# Mutating a nanobody against a phosphotransferase EIIB protein

The target is a Bacillota protein containing a phosphotransferase system EIIB type 2/3 domain. Its binding site combines hydrophobic side chains on helices with loops that offer backbone groups for hydrogen bonding.

Target sequence, possibly one domain of the protein: MNRKPLVLVVCGAGTLTSVIASQGVEQGLKKRGITDVEIKVGRLDDIGRYADRITVLVASMNIRQKYDFPVINAISFLTGDEDGQERVVDKVADILKNK

Starting nanobody: EVQLVESGGGLVQAGGSLRLSCAASGFTSSNSVMGWYRQAPGKQRVVVASIIVKGKGFYPDSVKGRFTISRDNAKNTVYLQMNSLKPEDTAVYYCAKDIIRGGYLEQHWGQGTQVTVSS

Nothing here is measured: all structures and binding effects are model predictions. Numbering is sequential along each chain, not by an antibody scheme, and residues belong to the nanobody unless marked as the target's.

At the start, V33, Y37, V47, S50 and D98 surround target L16. In CDR2, I52 and F58 lie against target I20, while CDR3 reaches target T15, R64 and L78. Each step mutates the incumbent, the best design so far.

## Step 1: G35F, K54H, A96W, I100G

What comes of adding three rings and removing a side chain? The variant is predicted to bind more weakly, and it cannot be placed reliably. G35 and A96 graze target L16, so large rings may crowd it, while I100G deletes a side chain that meets target L78.

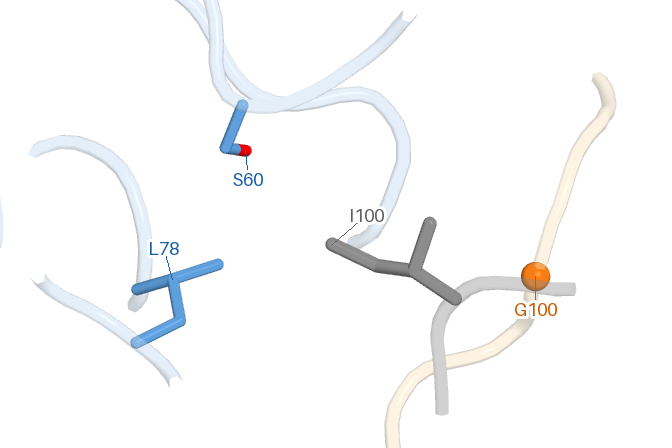
I100G beside target S60 and L78, with the old side chain gray, the new orange and the target blue. Here and below, any dashes link polar atoms that lie close in one sampled model; the text follows the consensus of the predictions, so the two can differ.

## Step 2: V33Y, S50M, A96Y, G102W

How does extra bulk across all three CDRs fare? Predicted binding is weaker, with no trustworthy structure to inspect. In the incumbent, V33 nestles among target L16, T17, I20 and L78, and S50 hydrogen-bonds to the target L16 backbone. Tyrosine may not fit, and methionine lacks serine's hydroxyl.

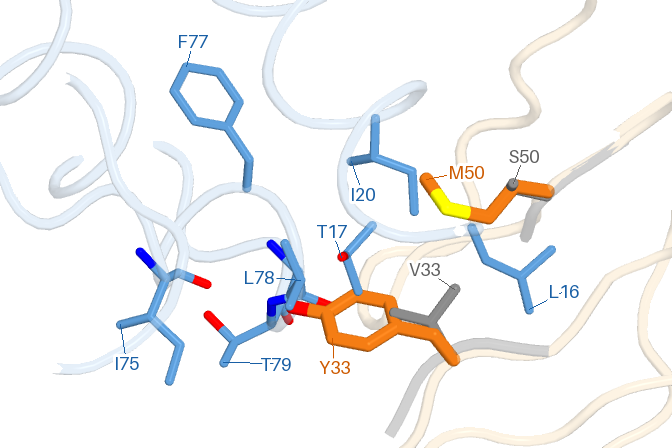
V33Y and S50M overlaid on the incumbent's pose, near target L16, I20 and L78.

## Step 3: I100D, L105Y

Can CDR3 take more polar side chains? This pair is predicted to bind more weakly. I100 and L105 originally touch target L78 and T15, respectively. The new contacts are uncertain, but a charge beside leucine would plausibly be costly.

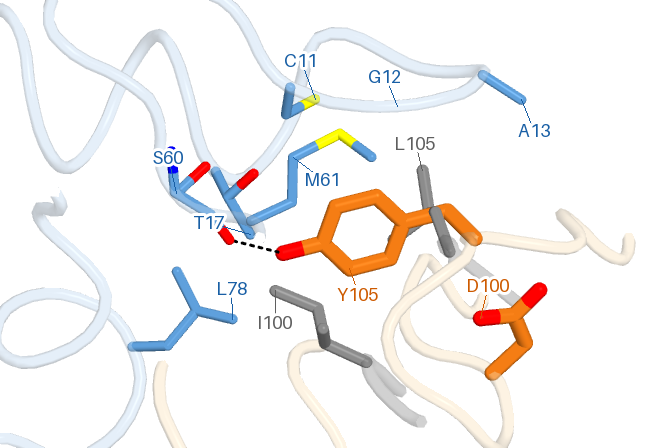
L105Y and I100D near target A13, T17 and L78.

## Step 4: M34W, I52F, D98S, I100L

What about larger residues in CDR1 and CDR2, plus two CDR3 swaps? The model expects weaker binding and finds no dependable arrangement. Phenylalanine may be awkward where I52 meets target I20 and L78, though any of the four mutations could be responsible.

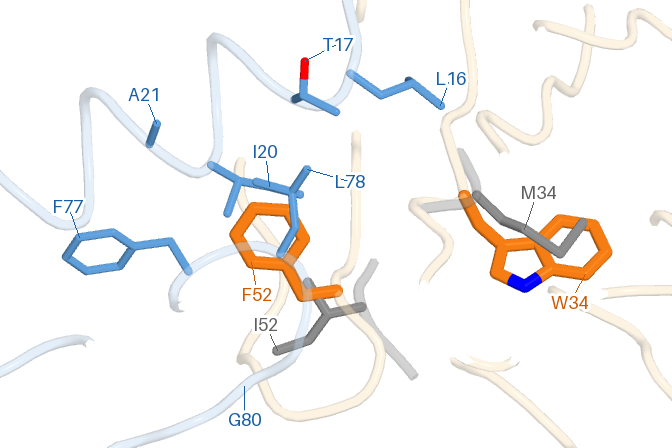
I52F and M34W overlaid on the incumbent's pose, near target L16, I20 and L78.

## Step 5: I52L, Y104W

Do conservative swaps matter? These are predicted to weaken binding. Leucine branches differently from the isoleucine beside target I20, and tryptophan replaces a tyrosine that hydrogen-bonds to target R64. With the variant's placement unresolved, either remains only a possible cause.

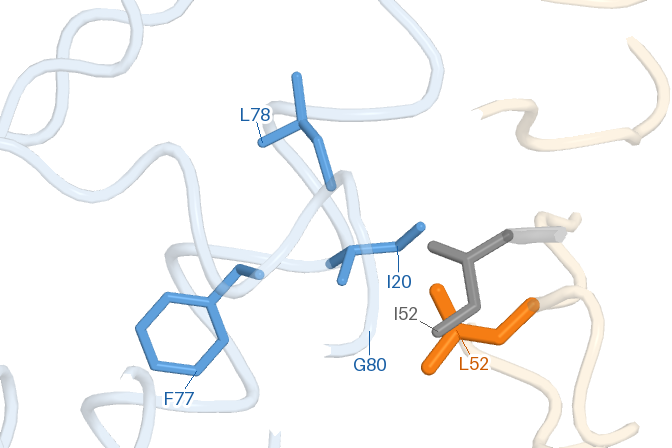
I52L near target I20, F77, L78 and G80.

## Step 6: D98A, Q107D

What if CDR3's aspartate moves from position 98 to 107? Predicted binding is about the same, so the incumbent stays. A98 gives up a hydrogen bond to the target L16 backbone, while D107 gains one to the backbone of target A13. Elsewhere, L105 reaches target T17 and Y37 loses its bond to target G14. Gains and losses may cancel.

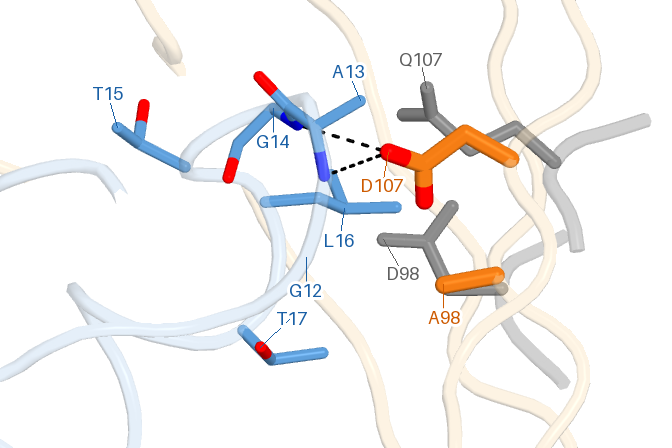
D98A and Q107D along target G12 to T17.

## Step 7: F58Y

Does a hydroxyl on this CDR2 ring make a difference? Modelled binding hardly changes, and F58 is retained. Both rings rest against target I20 and Q23, and the hydroxyl finds no partner on the target.

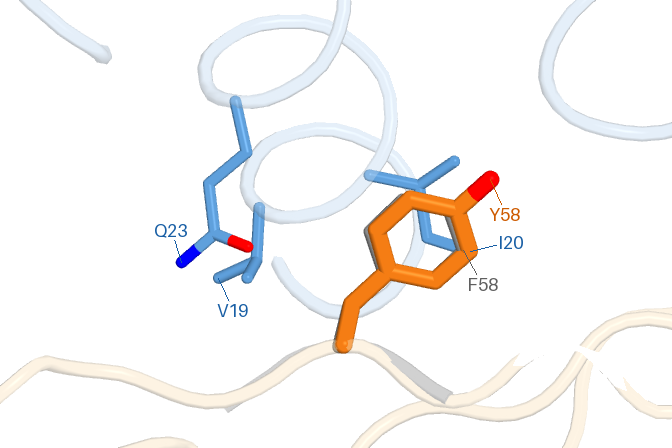
F58Y beside target V19, I20 and Q23.

## Step 8: G103L, Y104L

How do adjacent leucines suit CDR3? The variant is predicted to bind about as tightly and is not adopted. L103 gains contact with target N62, while L104 lets go of target R64. That arginine contact appears replaceable.

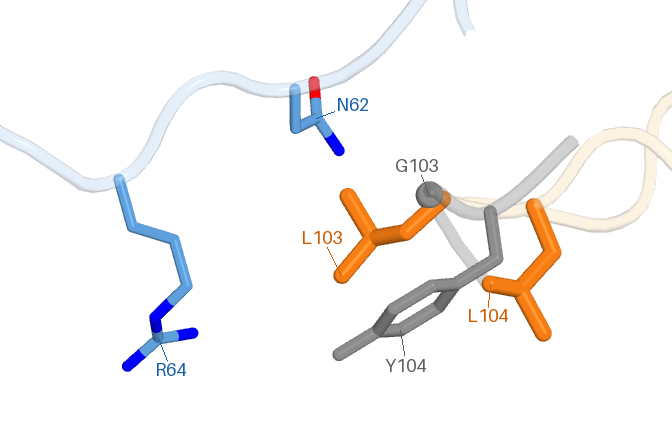
G103L and Y104L near target N62 and R64.

## Step 9: M34D, I52Y, D98A, G103N

What happens with three more polar residues and an alanine? Binding is predicted to weaken, and the docking is uncertain. Tyrosine may be too large for I52's place against target I20 and L78, echoing the phenylalanine in step 4, but neither ring is tested alone.

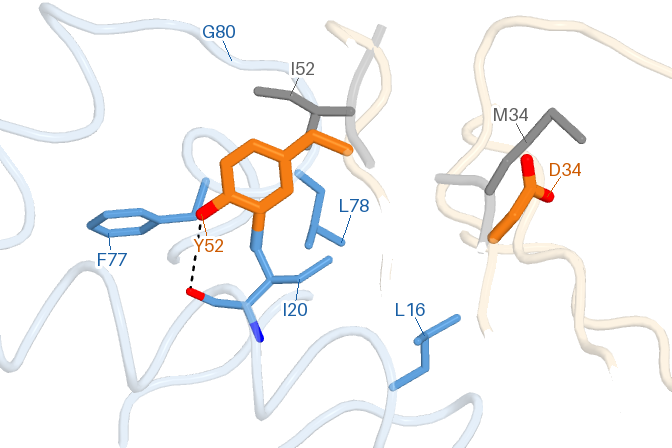
I52Y and M34D near target L16, I20 and L78.

## Step 10: V53A, D98A, I99L, G103L

And a mix of alanines and leucines? This design is predicted to bind more tightly and becomes the incumbent. L103 meets target N62, and L105 gains target T17. A98 sacrifices a hydrogen bond but may avoid burying a charge beside target L16. A53 and L99 make no lasting target contact. Since D98A and G103L also occur in neutral variants, the contacts do not single out a cause.

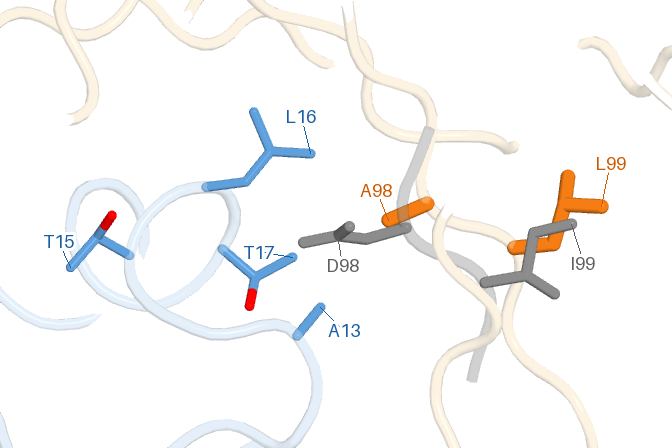
D98A and I99L with target A13, T15, L16 and T17.

## Step 11: Q107G

Does the end of CDR3 need a side chain? Without it, the nanobody is predicted to bind much more weakly and has no reliable placement. Q107 now leans on target A13. Glycine removes that support and may loosen the loop.

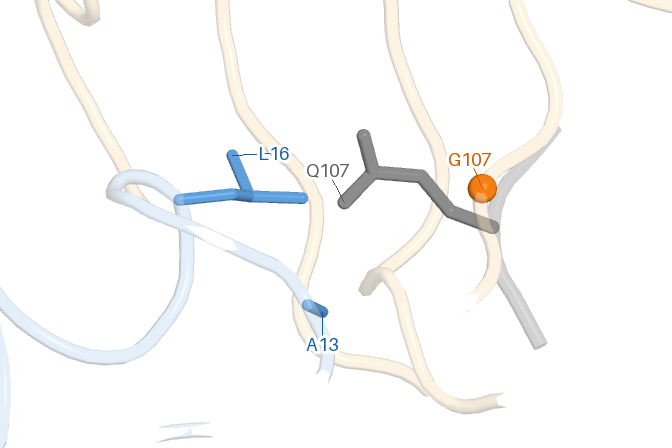
Q107G overlaid on the incumbent's pose, near target A13 and L16.

## Step 12: S50F, Y59E, I100N, L105T

What if position 50 turns aromatic while three others turn more polar? Predicted binding is far weaker, with no credible complex. Phenylalanine cannot supply S50's hydrogen bond to target L16, and threonine probably covers less of the patch that L105 occupies on target G12, A13, T17 and L78.

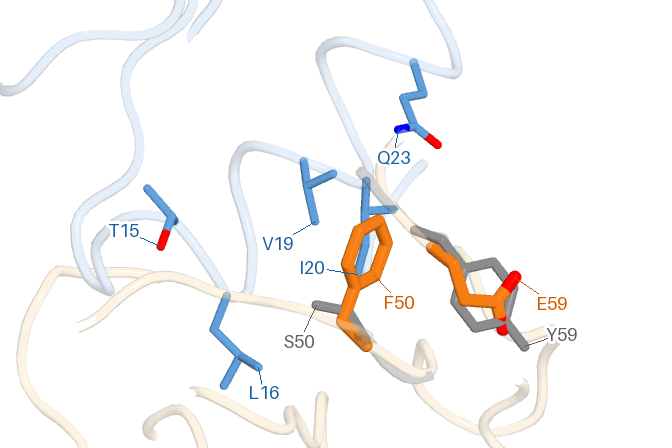
S50F and Y59E overlaid on the incumbent's pose, near target L16, I20 and Q23.

## Step 13: Q107L

Can leucine stand in for glutamine? The variant is expected to bind much more weakly, and its contacts cannot be assigned. Together with glycine's result and the tolerated aspartate of step 6, this suggests that the spot beside target A13 prefers a polar side chain.

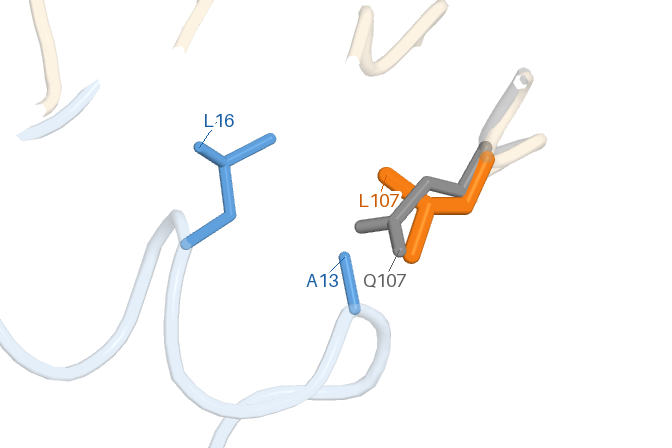
Q107L overlaid on the incumbent's pose, near target A13 and L16.

## Step 14: M34D, I52N

How do small polar residues fare in place of two hydrophobic ones? The pair is predicted to bind more tightly, and both are carried forward. D34 only brushes target L16, as methionine does. N52 keeps target L78 but releases target I20. Next door, A53 gains a backbone-to-backbone hydrogen bond with target L78, and both A53 and I100 reach target T79. Asparagine may let CDR2 settle closer, though M34D could contribute.

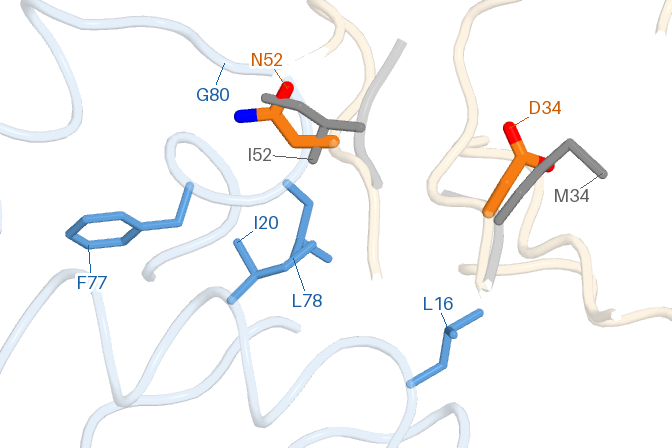
I52N and M34D near target L16, I20, F77 and L78.

## Step 15: Y59L

What does leucine do at CDR2 position 59? Predicted binding tightens, making this the incumbent. Y59's backbone hydrogen bond to target Q23 passes to G57, and L59 has no persistent target contact. N52 now touches target I20, which F58 leaves, and bonds to the target F77 backbone. The benefit looks indirect, through a shift of the loop.

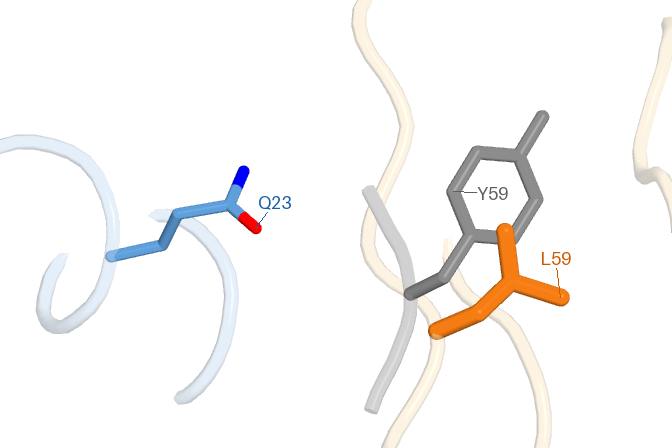
Y59L near target Q23.

## Step 16: S32D, A53G

What follows from an acid in CDR1 and a glycine in CDR2? The model predicts much weaker binding. G53 keeps the backbone bond to target L78 but loses alanine's contact with target T79. D32 drops serine's faint touch on target L78, and I100 comes away from target L78 and T79. The methyl group may help seat this edge, although the new charge could also matter.

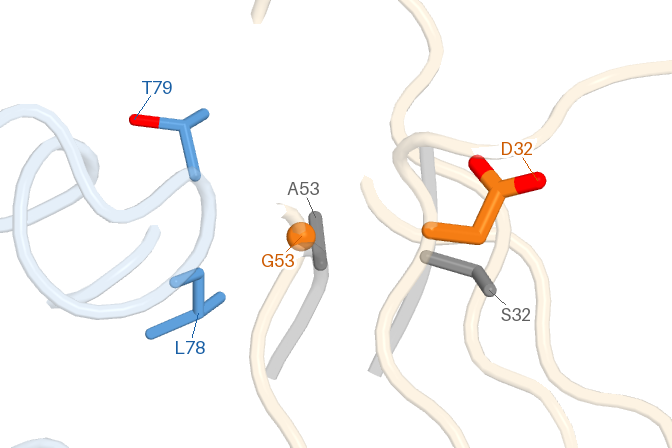
A53G and S32D near target L78 and T79.

## Step 17: D34L, G35L, K56S, L105Y

How do two CDR1 leucines combine with a serine and a tyrosine? Binding is predicted to be far weaker, and no convincing fit emerges. L35 may crowd target L16, and tyrosine may overfill L105's niche among target A13, T17 and L78. The individual effects cannot be separated.

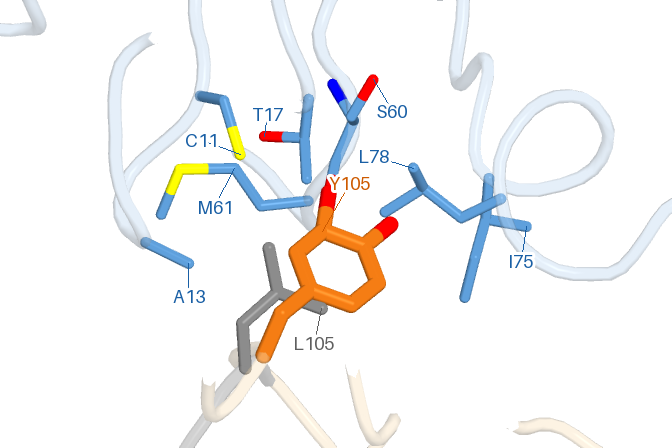
L105Y near target A13, T17, I75 and L78.

## Step 18: K54L

Does it matter whether position 54 carries a charge? With leucine, the nanobody is predicted to bind much more weakly. Both residues touch target G80, but the CDR2 rearrangement of step 15 reverses: N52 loses target I20 and F77, and the bond to target Q23 returns from G57 to position 59. Lysine may help hold the loop in place, through its charge or its shape.

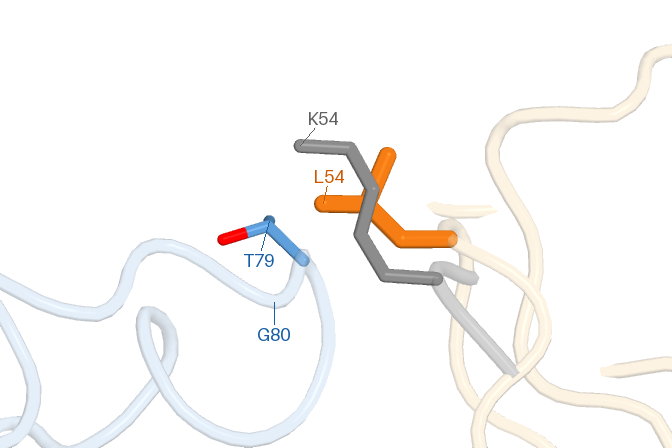
K54L beside target T79 and G80.

## The final design

The best design comes from step 15 and carries M34D, I52N, V53A, Y59L, D98A, I99L and G103L. It is predicted to bind much more tightly than the start, with moderate confidence in the modelled interface.

Final sequence: EVQLVESGGGLVQAGGSLRLSCAASGFTSSNSVDGWYRQAPGKQRVVVASINAKGKGFLPDSVKGRFTISRDNAKNTVYLQMNSLKPEDTAVYYCAKALIRGLYLEQHWGQGTQVTVSS

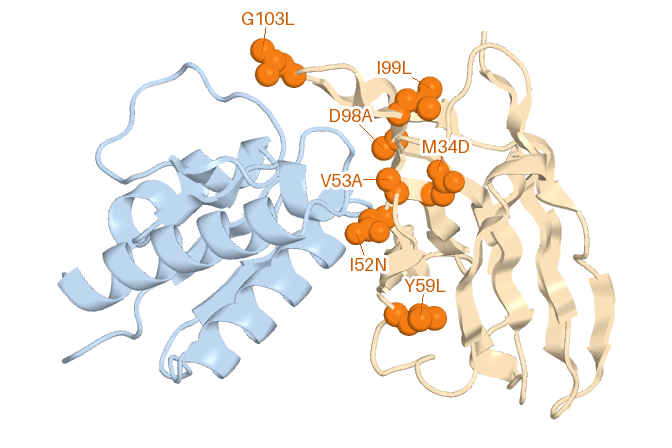
The final complex, with the target pale blue, the nanobody pale orange and mutated side chains as orange spheres.

## What this target wants

The predictions favor a snug cradle around target L16 and I20. Compact, hydrophobic V33 touches both, while the hydroxyl-bearing Y37 and S50 bond to the target L16 backbone. V47 covers target T15, and an aromatic ring at 58 lies against target V19 and Q23.

Along target F77 to G80, they favor a small polar asparagine at 52, alanine at 53 and lysine at 54, with hydrogen bonds aimed at the target's backbone. In CDR3, they favor aliphatic I100 and L105 around target L78, and polar Q107 beside target A13.

The clearest mutations to avoid, each predicted to be very costly alone, are Q107G, Q107L and K54L. Less certainly, because the evidence comes from combinations, the predictions disfavor added bulk at 33, 35, 50 and 96, rings at 52, glycine at 53, and replacing I100 or L105.